# Side-chain replacements in a nanobody against a bacterial DUF2493 protein

The nanobody covered a surface of a bacterial DUF2493 domain-containing protein made up of an exposed helix, its flanking loops and neighbouring strands. Acidic side chains lay there beside a hydrophobic patch. All structures and binding effects described here were computed rather than measured.

Target sequence: MRTIIAGSRNFNDYELLCAVIESCPWEITTIVSGKARGADSLGEKYAKDNDIPVDEFPANWNLHGKGAGPIRNQQMAENAEALIVLWDGISTGTKDMISRARKSNLKIMIYIYTTGKLVFN

Starting nanobody sequence: QVQLQESGGGLVQAGGSLRLSCAASGTISRIKIEGWYRQAPGKEREFVATIFRPRRTLYADSVKGRFTISRDNAKNTVYLQMNSLKPEDTAVYYCAVFQRKKRYTKYWGQGTQVTVSS

Co-folded model of the target and the binder:
Amino acid sequence: MRTIIAGSRNFNDYELLCAVIESCPWEITTIVSGKARGADSLGEKYAKDNDIPVDEFPANWNLHGKGAGPIRNQQMAENAEALIVLWDGISTGTKDMISRARKSNLKIMIYIYTTGKLVFN
Amino acid sequence: QVQLQESGGGLVQAGGSLRLSCAASGTISRIKIEGWYRQAPGKEREFVATIFRPRRTLYADSVKGRFTISRDNAKNTVYLQMNSLKPEDTAVYYCAVFQRKKRYTKYWGQGTQVTVSS
């Protein structure tokens, strides 16, 4: 499945990210990245370390300004089949990504690393 | 490349306990994460637990506090201790391992039936 790896920009635990990705019950064929810092960047590192193709969806801040994040999140949701998030439970950018993935009927794995809660949709 | 053999399933009454085992053989180098999954009839396979270095663990919320995953490195065996079993825990339980060598590759066991009667 084409899988978005997303989450909080301050997330920096690569070993935990690997374990969360590898705990998902579906096969990952392509990693879809929003090119943000934190979880997005570590997802790209995971793809590189495991020879998994990456499709990149950078936000176009010059064209869209403040709306670039949500537009990029919508583009990813339309081009993926699944979402894995590493979330502090607070970040609104990650909440926006989850909301768009639900509307697009993606398979969703949410790990809230501040509480240790792991939820599937 | 990797062969997985599950054992320890069976029939147990609600409130009971079982211990599942998964022995790995073959090209077991570079295995860094091992896990348990389950599938009930007519349902999708779901995550139960994983163990990864240096002994960190993840659990599905539905089993947290009741199930414990552990590993014996000398025997290349991972265990799932299941306590306070409920009828909704009835499923085929699969062991899986992950290798990160060239591609993301998941290897599955054949499964072991766990049946919890009320």
């Amino acid at each position: 499945m084409r899988t978005i790896i997303a989450g909080s920009r301050n997330f920096n635990d690569y070993e935990l990210l690997c374990a969360v990705i590898e705990s998902c019950p579906w096969e990952i064929t392509t990693i879809v990245s929003g090119k943000a810092r934190g979880a997005d960047s570590l997802g790209e590192k995971y793809a590189k370390d495991n020879d998994i193709p990456v499709d990149e969806f950078p936000a176009n801040w010059n064209l869209h300004g403040k709306g670039a994040g949500p537009i990029r999140n919508q583009q990813m949701a339309e081009n993926a089949e699944a979402l894995i998030v590493l979330w502090d439970g607070i970040s609104t950018g990650t909440k926006d990504m989850i909301s768009r993935a639900r509307k697009s009927n993606l398979k969703i794995m949410i790990y809230i690393y501040t509480t240790g809660k792991l939820v599937f949709n | 490349q990797v062969q997985l053999q599950e054992s320890g399933g069976g029939l147990v009454q609600a409130g009971g306990s079982l211990r599942l085992s998964c022995a790995a053989s073959g090209t077991i180098s570079r295995i860094k994460i091992e896990g348990w999954y389950r599938q009930a009839p007519g349902k999708e396979r779901e995550f139960v637990a994983t163990i990864f270095r240096p002994r960190r663990t993840l659990y599905a919320d539905s089993v947290k506090g009741r199930f414990t995953i552990s590993r014996d490195n000398a025997k290349n065996t991972v265990y799932l201790q299941m306590n306070s079993l409920k009828p909704e825990d009835t499923a085929v339980y699969y062991c899986a391992v992950f290798q990160r060598k060239k591609r993301y590759t998941k290897y599955w066991g054949q499964g072991t039936q766990v049946t919890v009667s009320s």

Numbering is sequential along each chain and follows no antibody scheme. Initially, the binder's CDR1 and CDR3 met target Glu22 on the helix, CDR2 reached from target Asp13 to Leu118, and the framework lay against the helix end and the strands. Each design was made from the running best.

## Design 1

With binder Pro54 changed to Leu, Leu58 to Glu, Phe98 to Asp and Arg100 to Phe, the starting design was predicted to remain much the better binder. No reliable pose emerged. Leu58 had rested on target Ala19, Val20, Tyr111 and Leu118, while Phe98 and Arg100 had met target Glu22. Placing carboxylates against a hydrophobic patch and beside an acid plausibly hurt, although no replacement was isolated.

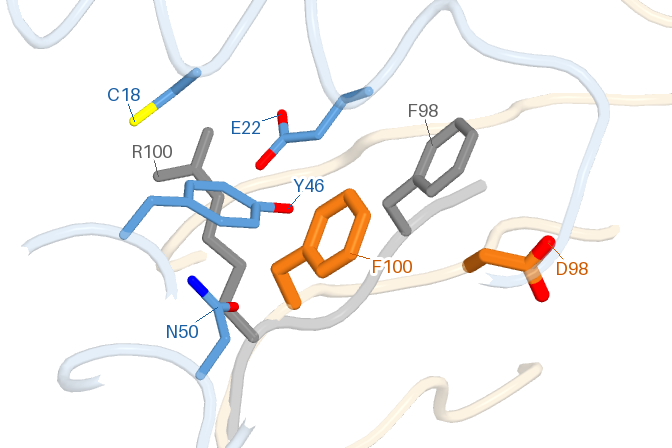
Binder Arg100 to Phe and Phe98 to Asp, with old side chains in gray, new ones in orange, and target Cys18, Glu22, Tyr46 and Asn50 in blue. These views use one predicted model apiece and draw its polar contacts as dashes; the text counts only contacts that most of the models share.

## Design 2

Against the running best, binder Thr50 to Ile likely lost on predicted binding. Threonine had hydrogen-bonded to target Ser23. Isoleucine touched target Ala19, Glu22 and Ser23 but lacked the hydroxyl, suggesting that broader contact could not repay the lost bond. Binder Arg100 also switched its salt bridge from target Glu22 to Asp49.

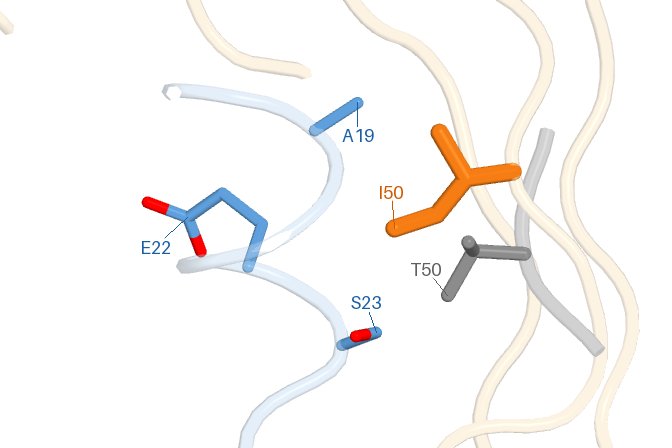
Binder Thr50 to Ile, with target Ala19, Glu22 and Ser23.

## Design 3

For binder Arg56 to Lys, the computed verdict was destabilizing for binding. Arginine had formed a salt bridge with target Asp13, whereas lysine found no lasting partner, and binder Arg100 lost its bridge to target Glu22. Positive charge alone seemed insufficient, perhaps because lysine has less reach.

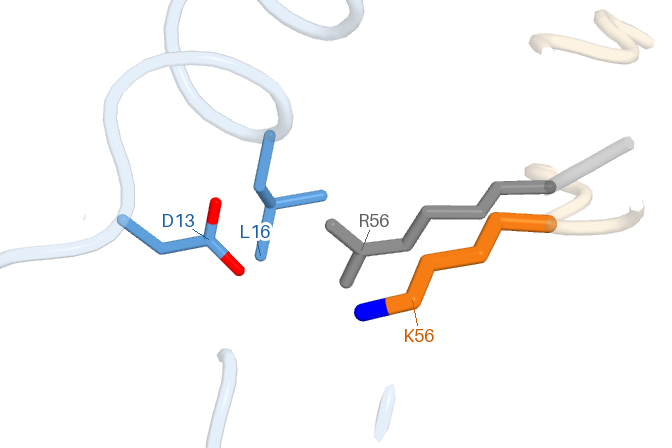
Binder Arg56 to Lys, with target Asp13 and Leu16.

## Design 4

Binder Tyr104 to Val was predicted to be affinity-enhancing and became the running best. Tyrosine had lain against target Glu22 and Ile28. Valine retained the Glu22 contact, and its backbone hydrogen-bonded to target Asn50. The smaller side chain may have let the CDR3 backbone settle closer.

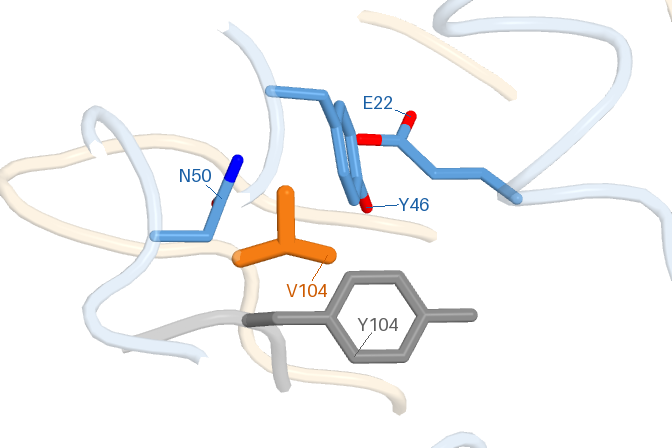
Binder Tyr104 to Val, with the old binder laid onto the new pose beside target Glu22, Tyr46 and Asn50.

## Design 5

The binder variant Thr57 to Ile was expected to bind worse. Neither residue touched the target steadily, so direct contacts did not explain the result. Elsewhere, binder Phe52 reached target Cys18 and binder Lys106 bonded to the backbone of target Trp26, but binder Ile33 left target Ala19 and binder Val104 lost its bond to target Asn50.

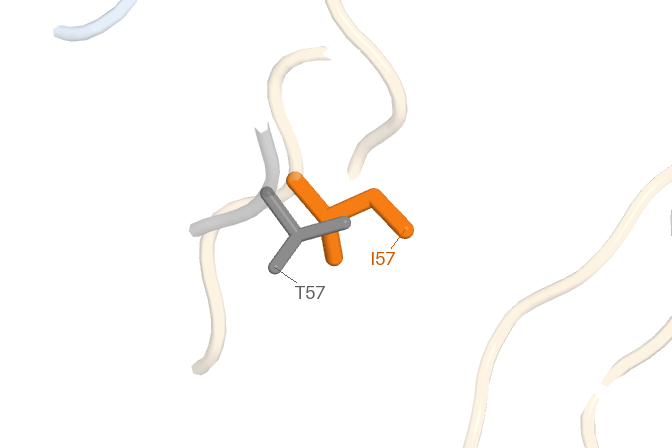
Binder Thr57 to Ile, with no target residue close enough to be drawn.

## Design 6

Within the binder, Arg56 to Met decreased predicted affinity. The salt bridge to target Asp13 gave way to a nonpolar contact with target Leu16, apparently too little compensation from this flexible, uncharged side chain.

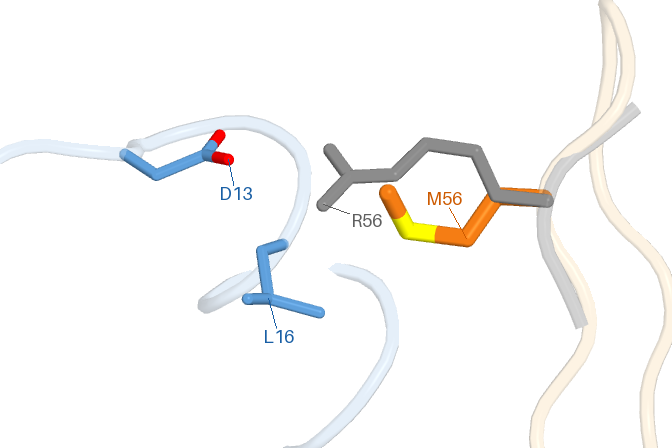
Binder Arg56 to Met, with target Asp13 and Leu16.

## Design 7

With binder Thr50 changed to Pro, Phe52 to Asn, Arg53 to Phe and Tyr59 to Arg, the running best remained by far the better predicted binder. Proline lost the hydrogen bond to target Ser23. Asparagine only grazed target Ala19 and Glu22, whereas Phe52 had covered target Leu16 and Ala19. Binder positions 53 and 59 made little contact before or after. The pose shifted, and new CDR3 links to target Asn50 and Glu27 apparently could not offset the loosened hold on the helix.

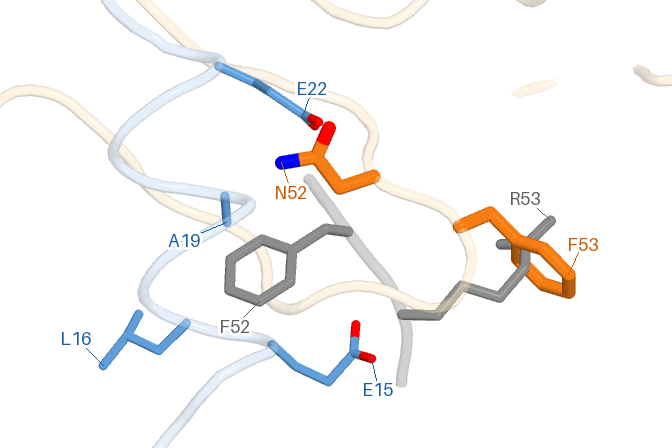
Binder Phe52 to Asn and Arg53 to Phe, with target Glu15, Leu16, Ala19 and Glu22.

## Design 8

Against the running best, binder Ile33 to Tyr, Leu58 to Val, Phe98 to Gly and Lys102 to Leu together lost heavily on predicted binding. Tyr33 hydrogen-bonded to target Glu22, but Gly98 and Leu102 had no stable partners, and Val58 reached only Ala19 of the target's hydrophobic patch. Uncovering that patch was a plausible cost, though inseparable from the other changes.

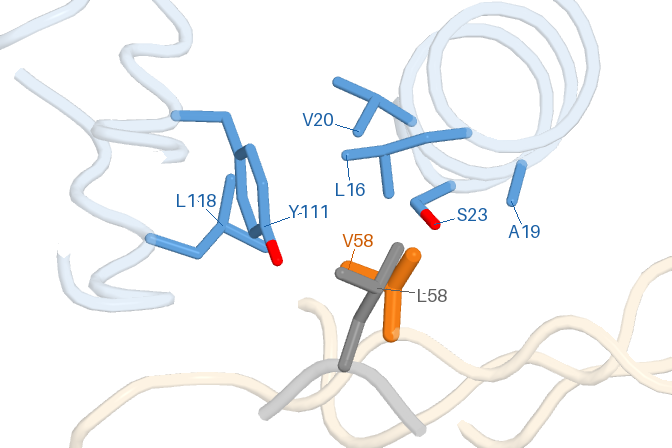
Binder Leu58 to Val, with target Ala19, Val20, Tyr111 and Leu118.

## Design 9

For binder Ile33 to Trp, the modelled verdict was weaker binding. Isoleucine had touched target Ala19 and Glu22, whereas tryptophan engaged only Glu22, adding a hydrogen bond. Its bulk may have displaced its neighbours, since binder Thr50, Leu58 and Val104 lost interactions with target Ser23, Leu118 and Asn50, respectively.

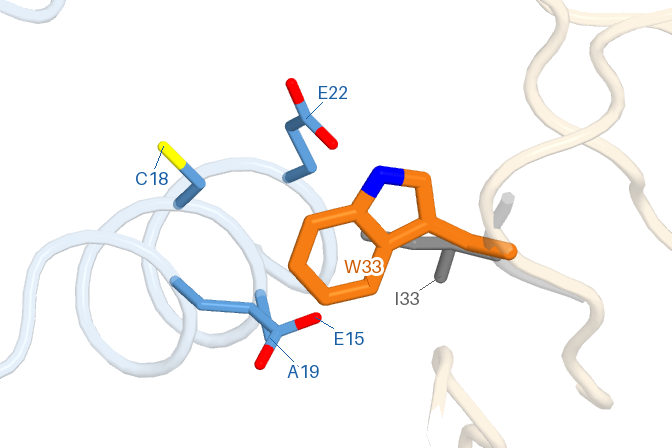
Binder Ile33 to Trp, with target Glu15, Cys18, Ala19 and Glu22.

## Design 10

The combination of binder Arg53 to Lys, Arg56 to Ser, Leu58 to Gly and Phe98 to Val was predicted to be strongly affinity-lowering. The complex could not be modelled with confidence. Shortening the side chains that had met target Asp13, Glu22 and the hydrophobic patch presumably removed too much of the interface at once.

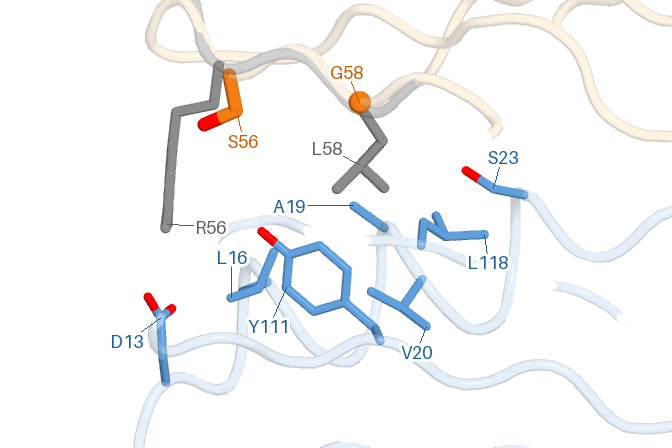
Binder Leu58 to Gly and Arg56 to Ser, laid onto the earlier pose beside target Asp13, Val20, Tyr111 and Leu118.

## Design 11

The binder variant Phe52 to Leu was expected to bind far worse. Leucine still touched target Ala19 but no longer reached Leu16. Binder Ile33 also parted from Ala19, and binder Val104 lost its bond to target Asn50. Because leucine is also hydrophobic, the breadth of the aromatic ring probably mattered on this helix face.

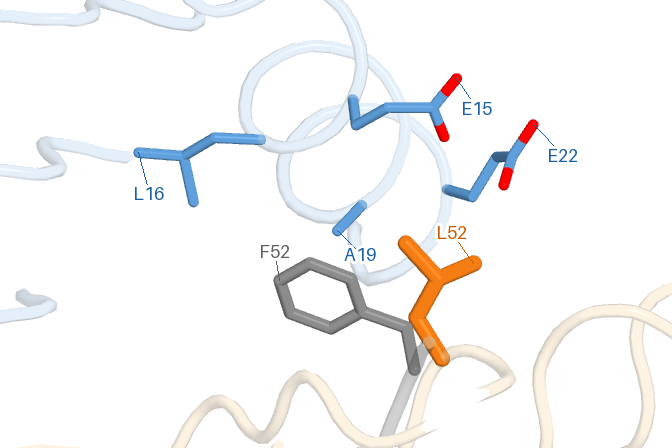
Binder Phe52 to Leu, with target Glu15, Leu16, Ala19 and Glu22.

## Design 12

Within the binder, Arg56 to Gly, Leu58 to Phe, Tyr59 to Asp and Arg100 to Tyr together sharply decreased predicted affinity. No dependable pose was obtained. The arginines that had paired with target Asp13 and Glu22 were gone, and phenylalanine may have crowded the hydrophobic patch, but the individual effects remained unknown.

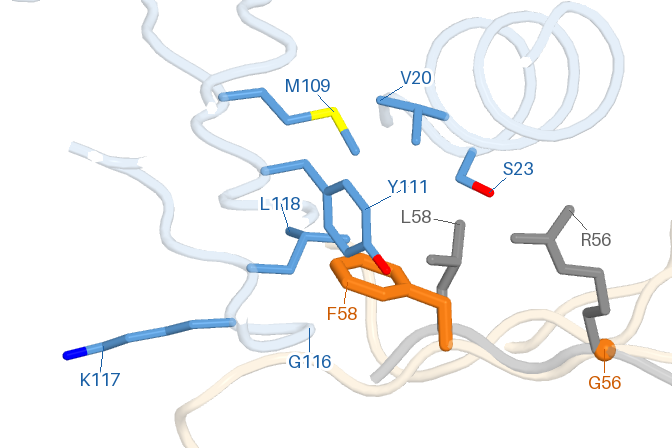
Binder Leu58 to Phe and Arg56 to Gly, laid onto the earlier pose beside target Val20, Ser23, Tyr111 and Leu118.

## Design 13

With binder Val104 changed to His, the running best was predicted to be outperformed, and histidine was carried forward. In place of valine's contacts with target Glu22 and Asn50, it lay against target Ile28 and hydrogen-bonded to the backbone of target Ile21 and Ile28. An imidazole can both donate and accept hydrogen bonds, which probably suited this exposed main chain. The backbones of binder Lys101 and Arg103 took over the bonding to Asn50.

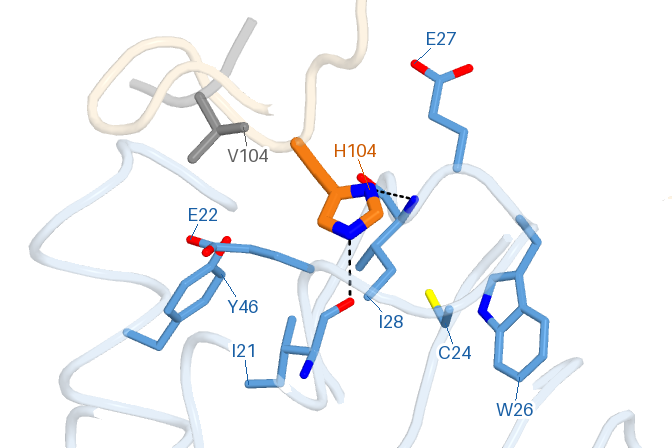
Binder Val104 to His, with the old binder laid onto the new pose beside target Ile21, Glu22 and Ile28.

## Design 14

Against the running best, binder Phe98 to Ile likely lost on computed binding. Both residues touched target Glu22, but binder Phe52 left target Leu16, and binder Lys101 and Arg103 lost their bonds to target Asn50. The ring may therefore have helped to position the surrounding loops.

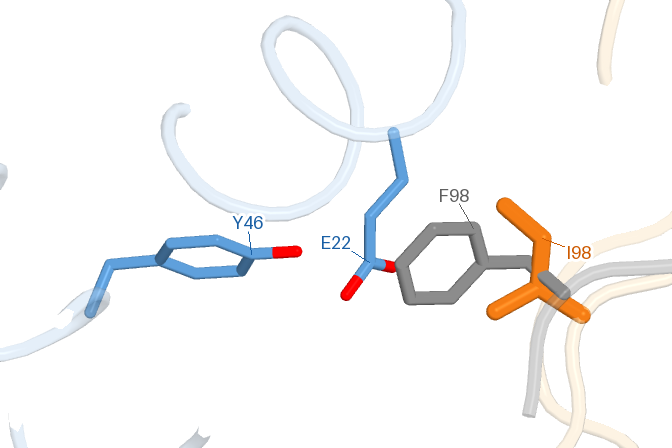
Binder Phe98 to Ile, with target Glu22 and Tyr46.

## Design 15

For binder Lys32 to Arg, Ile33 to Gly, Arg100 to Lys and His104 to Val, the computed verdict was stabilizing for binding, and the set became the running best. Unlike the unengaged lysine, Arg32 formed a salt bridge with target Glu22. Lys100 bonded to the backbone of target Asp49, whereas arginine had paired with target Glu15 and Glu22. Gly33 made no lasting contact, and Val104 exchanged histidine's hydrogen bonds for contact with Glu22, which binder Phe52 now also touched instead of target Leu16. Glycine may have made room for Arg32, but no replacement could be credited alone.

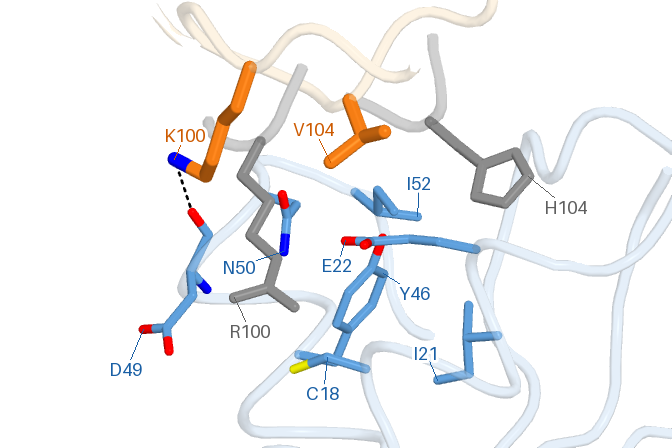
Binder His104 to Val and Arg100 to Lys, with target Ile21, Glu22, Asp49 and Asn50.

## Design 16

Binder Arg103 to Lys was predicted to be roughly affinity-preserving, and arginine was retained. Lysine kept the contact with target Asn50 but dropped the hydrogen bond to the backbone of target Asp51, suggesting that this bond contributed little.

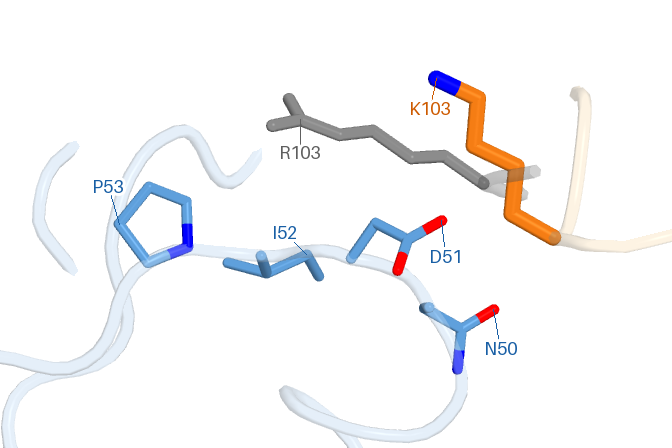
Binder Arg103 to Lys, with target Asn50, Asp51, Ile52 and Pro53.

## Design 17

The binder variant Arg56 to Ile was expected to bind about equally well and was not carried forward. Isoleucine gave up the salt bridge to target Asp13, kept contact with target Leu16 and added Glu15 and Ala19. This wider coverage of the helix may have supplied compensation that lysine and methionine had lacked, although those were tried in earlier backgrounds.

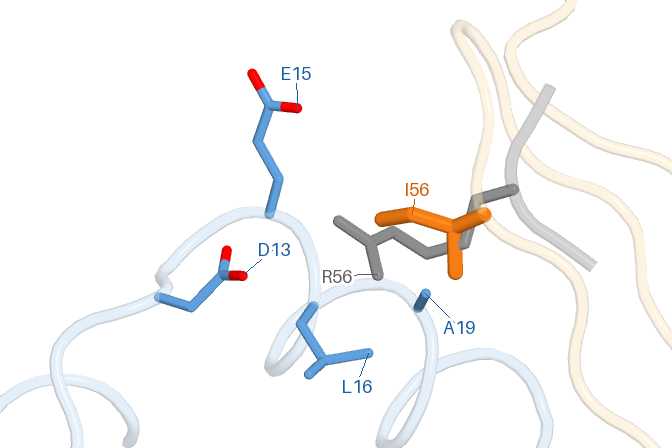
Binder Arg56 to Ile, with target Asp13, Glu15, Leu16 and Ala19.

## What the target wanted from a binder

Design 15 was the best overall, with a confidently modelled interface and far better predicted binding than the start. Its net replacements were Lys32 to Arg, Ile33 to Gly, Arg100 to Lys and Tyr104 to Val.

Final sequence: QVQLQESGGGLVQAGGSLRLSCAASGTISRIRGEGWYRQAPGKEREFVATIFRPRRTLYADSVKGRFTISRDNAKNTVYLQMNSLKPEDTAVYYCAVFQKKKRVTKYWGQGTQVTVSS

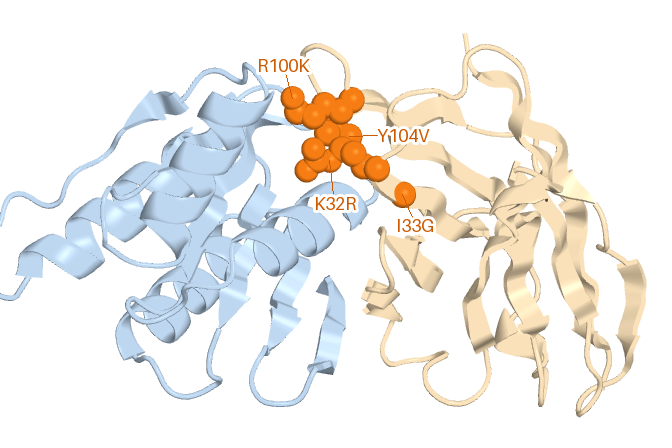
The final complex, with the target in pale blue, the binder in pale orange and side chains that differ from the start as orange spheres.

The predictions favored a CDR2 with a hydroxyl at position 50 for target Ser23, an aromatic ring at 52 over target Ala19, and leucine at 58 on the hydrophobic patch, although Leu58 was only ever replaced alongside other residues. Binder position 56 accepted either arginine reaching target Asp13 or isoleucine spread over the helix. Framework residues Tyr37, Glu44, Phe47, Asp61 and Lys64 also contacted the target but were never varied.

Every running best offered target Glu22 an arginine, from binder position 100 or 32, and each improvement brought new CDR3 hydrogen bonds around target Asp49 or Asn50. At binder position 104, single replacements favored histidine over valine and valine over tyrosine, though valine served in the best combination.

Within the binder, the predictions disfavored tryptophan at 33, leucine at 52, lysine or methionine at 56, and isoleucine at 50, 57 or 98. They also weighed heavily against every combination that disturbed Phe52 or Leu58.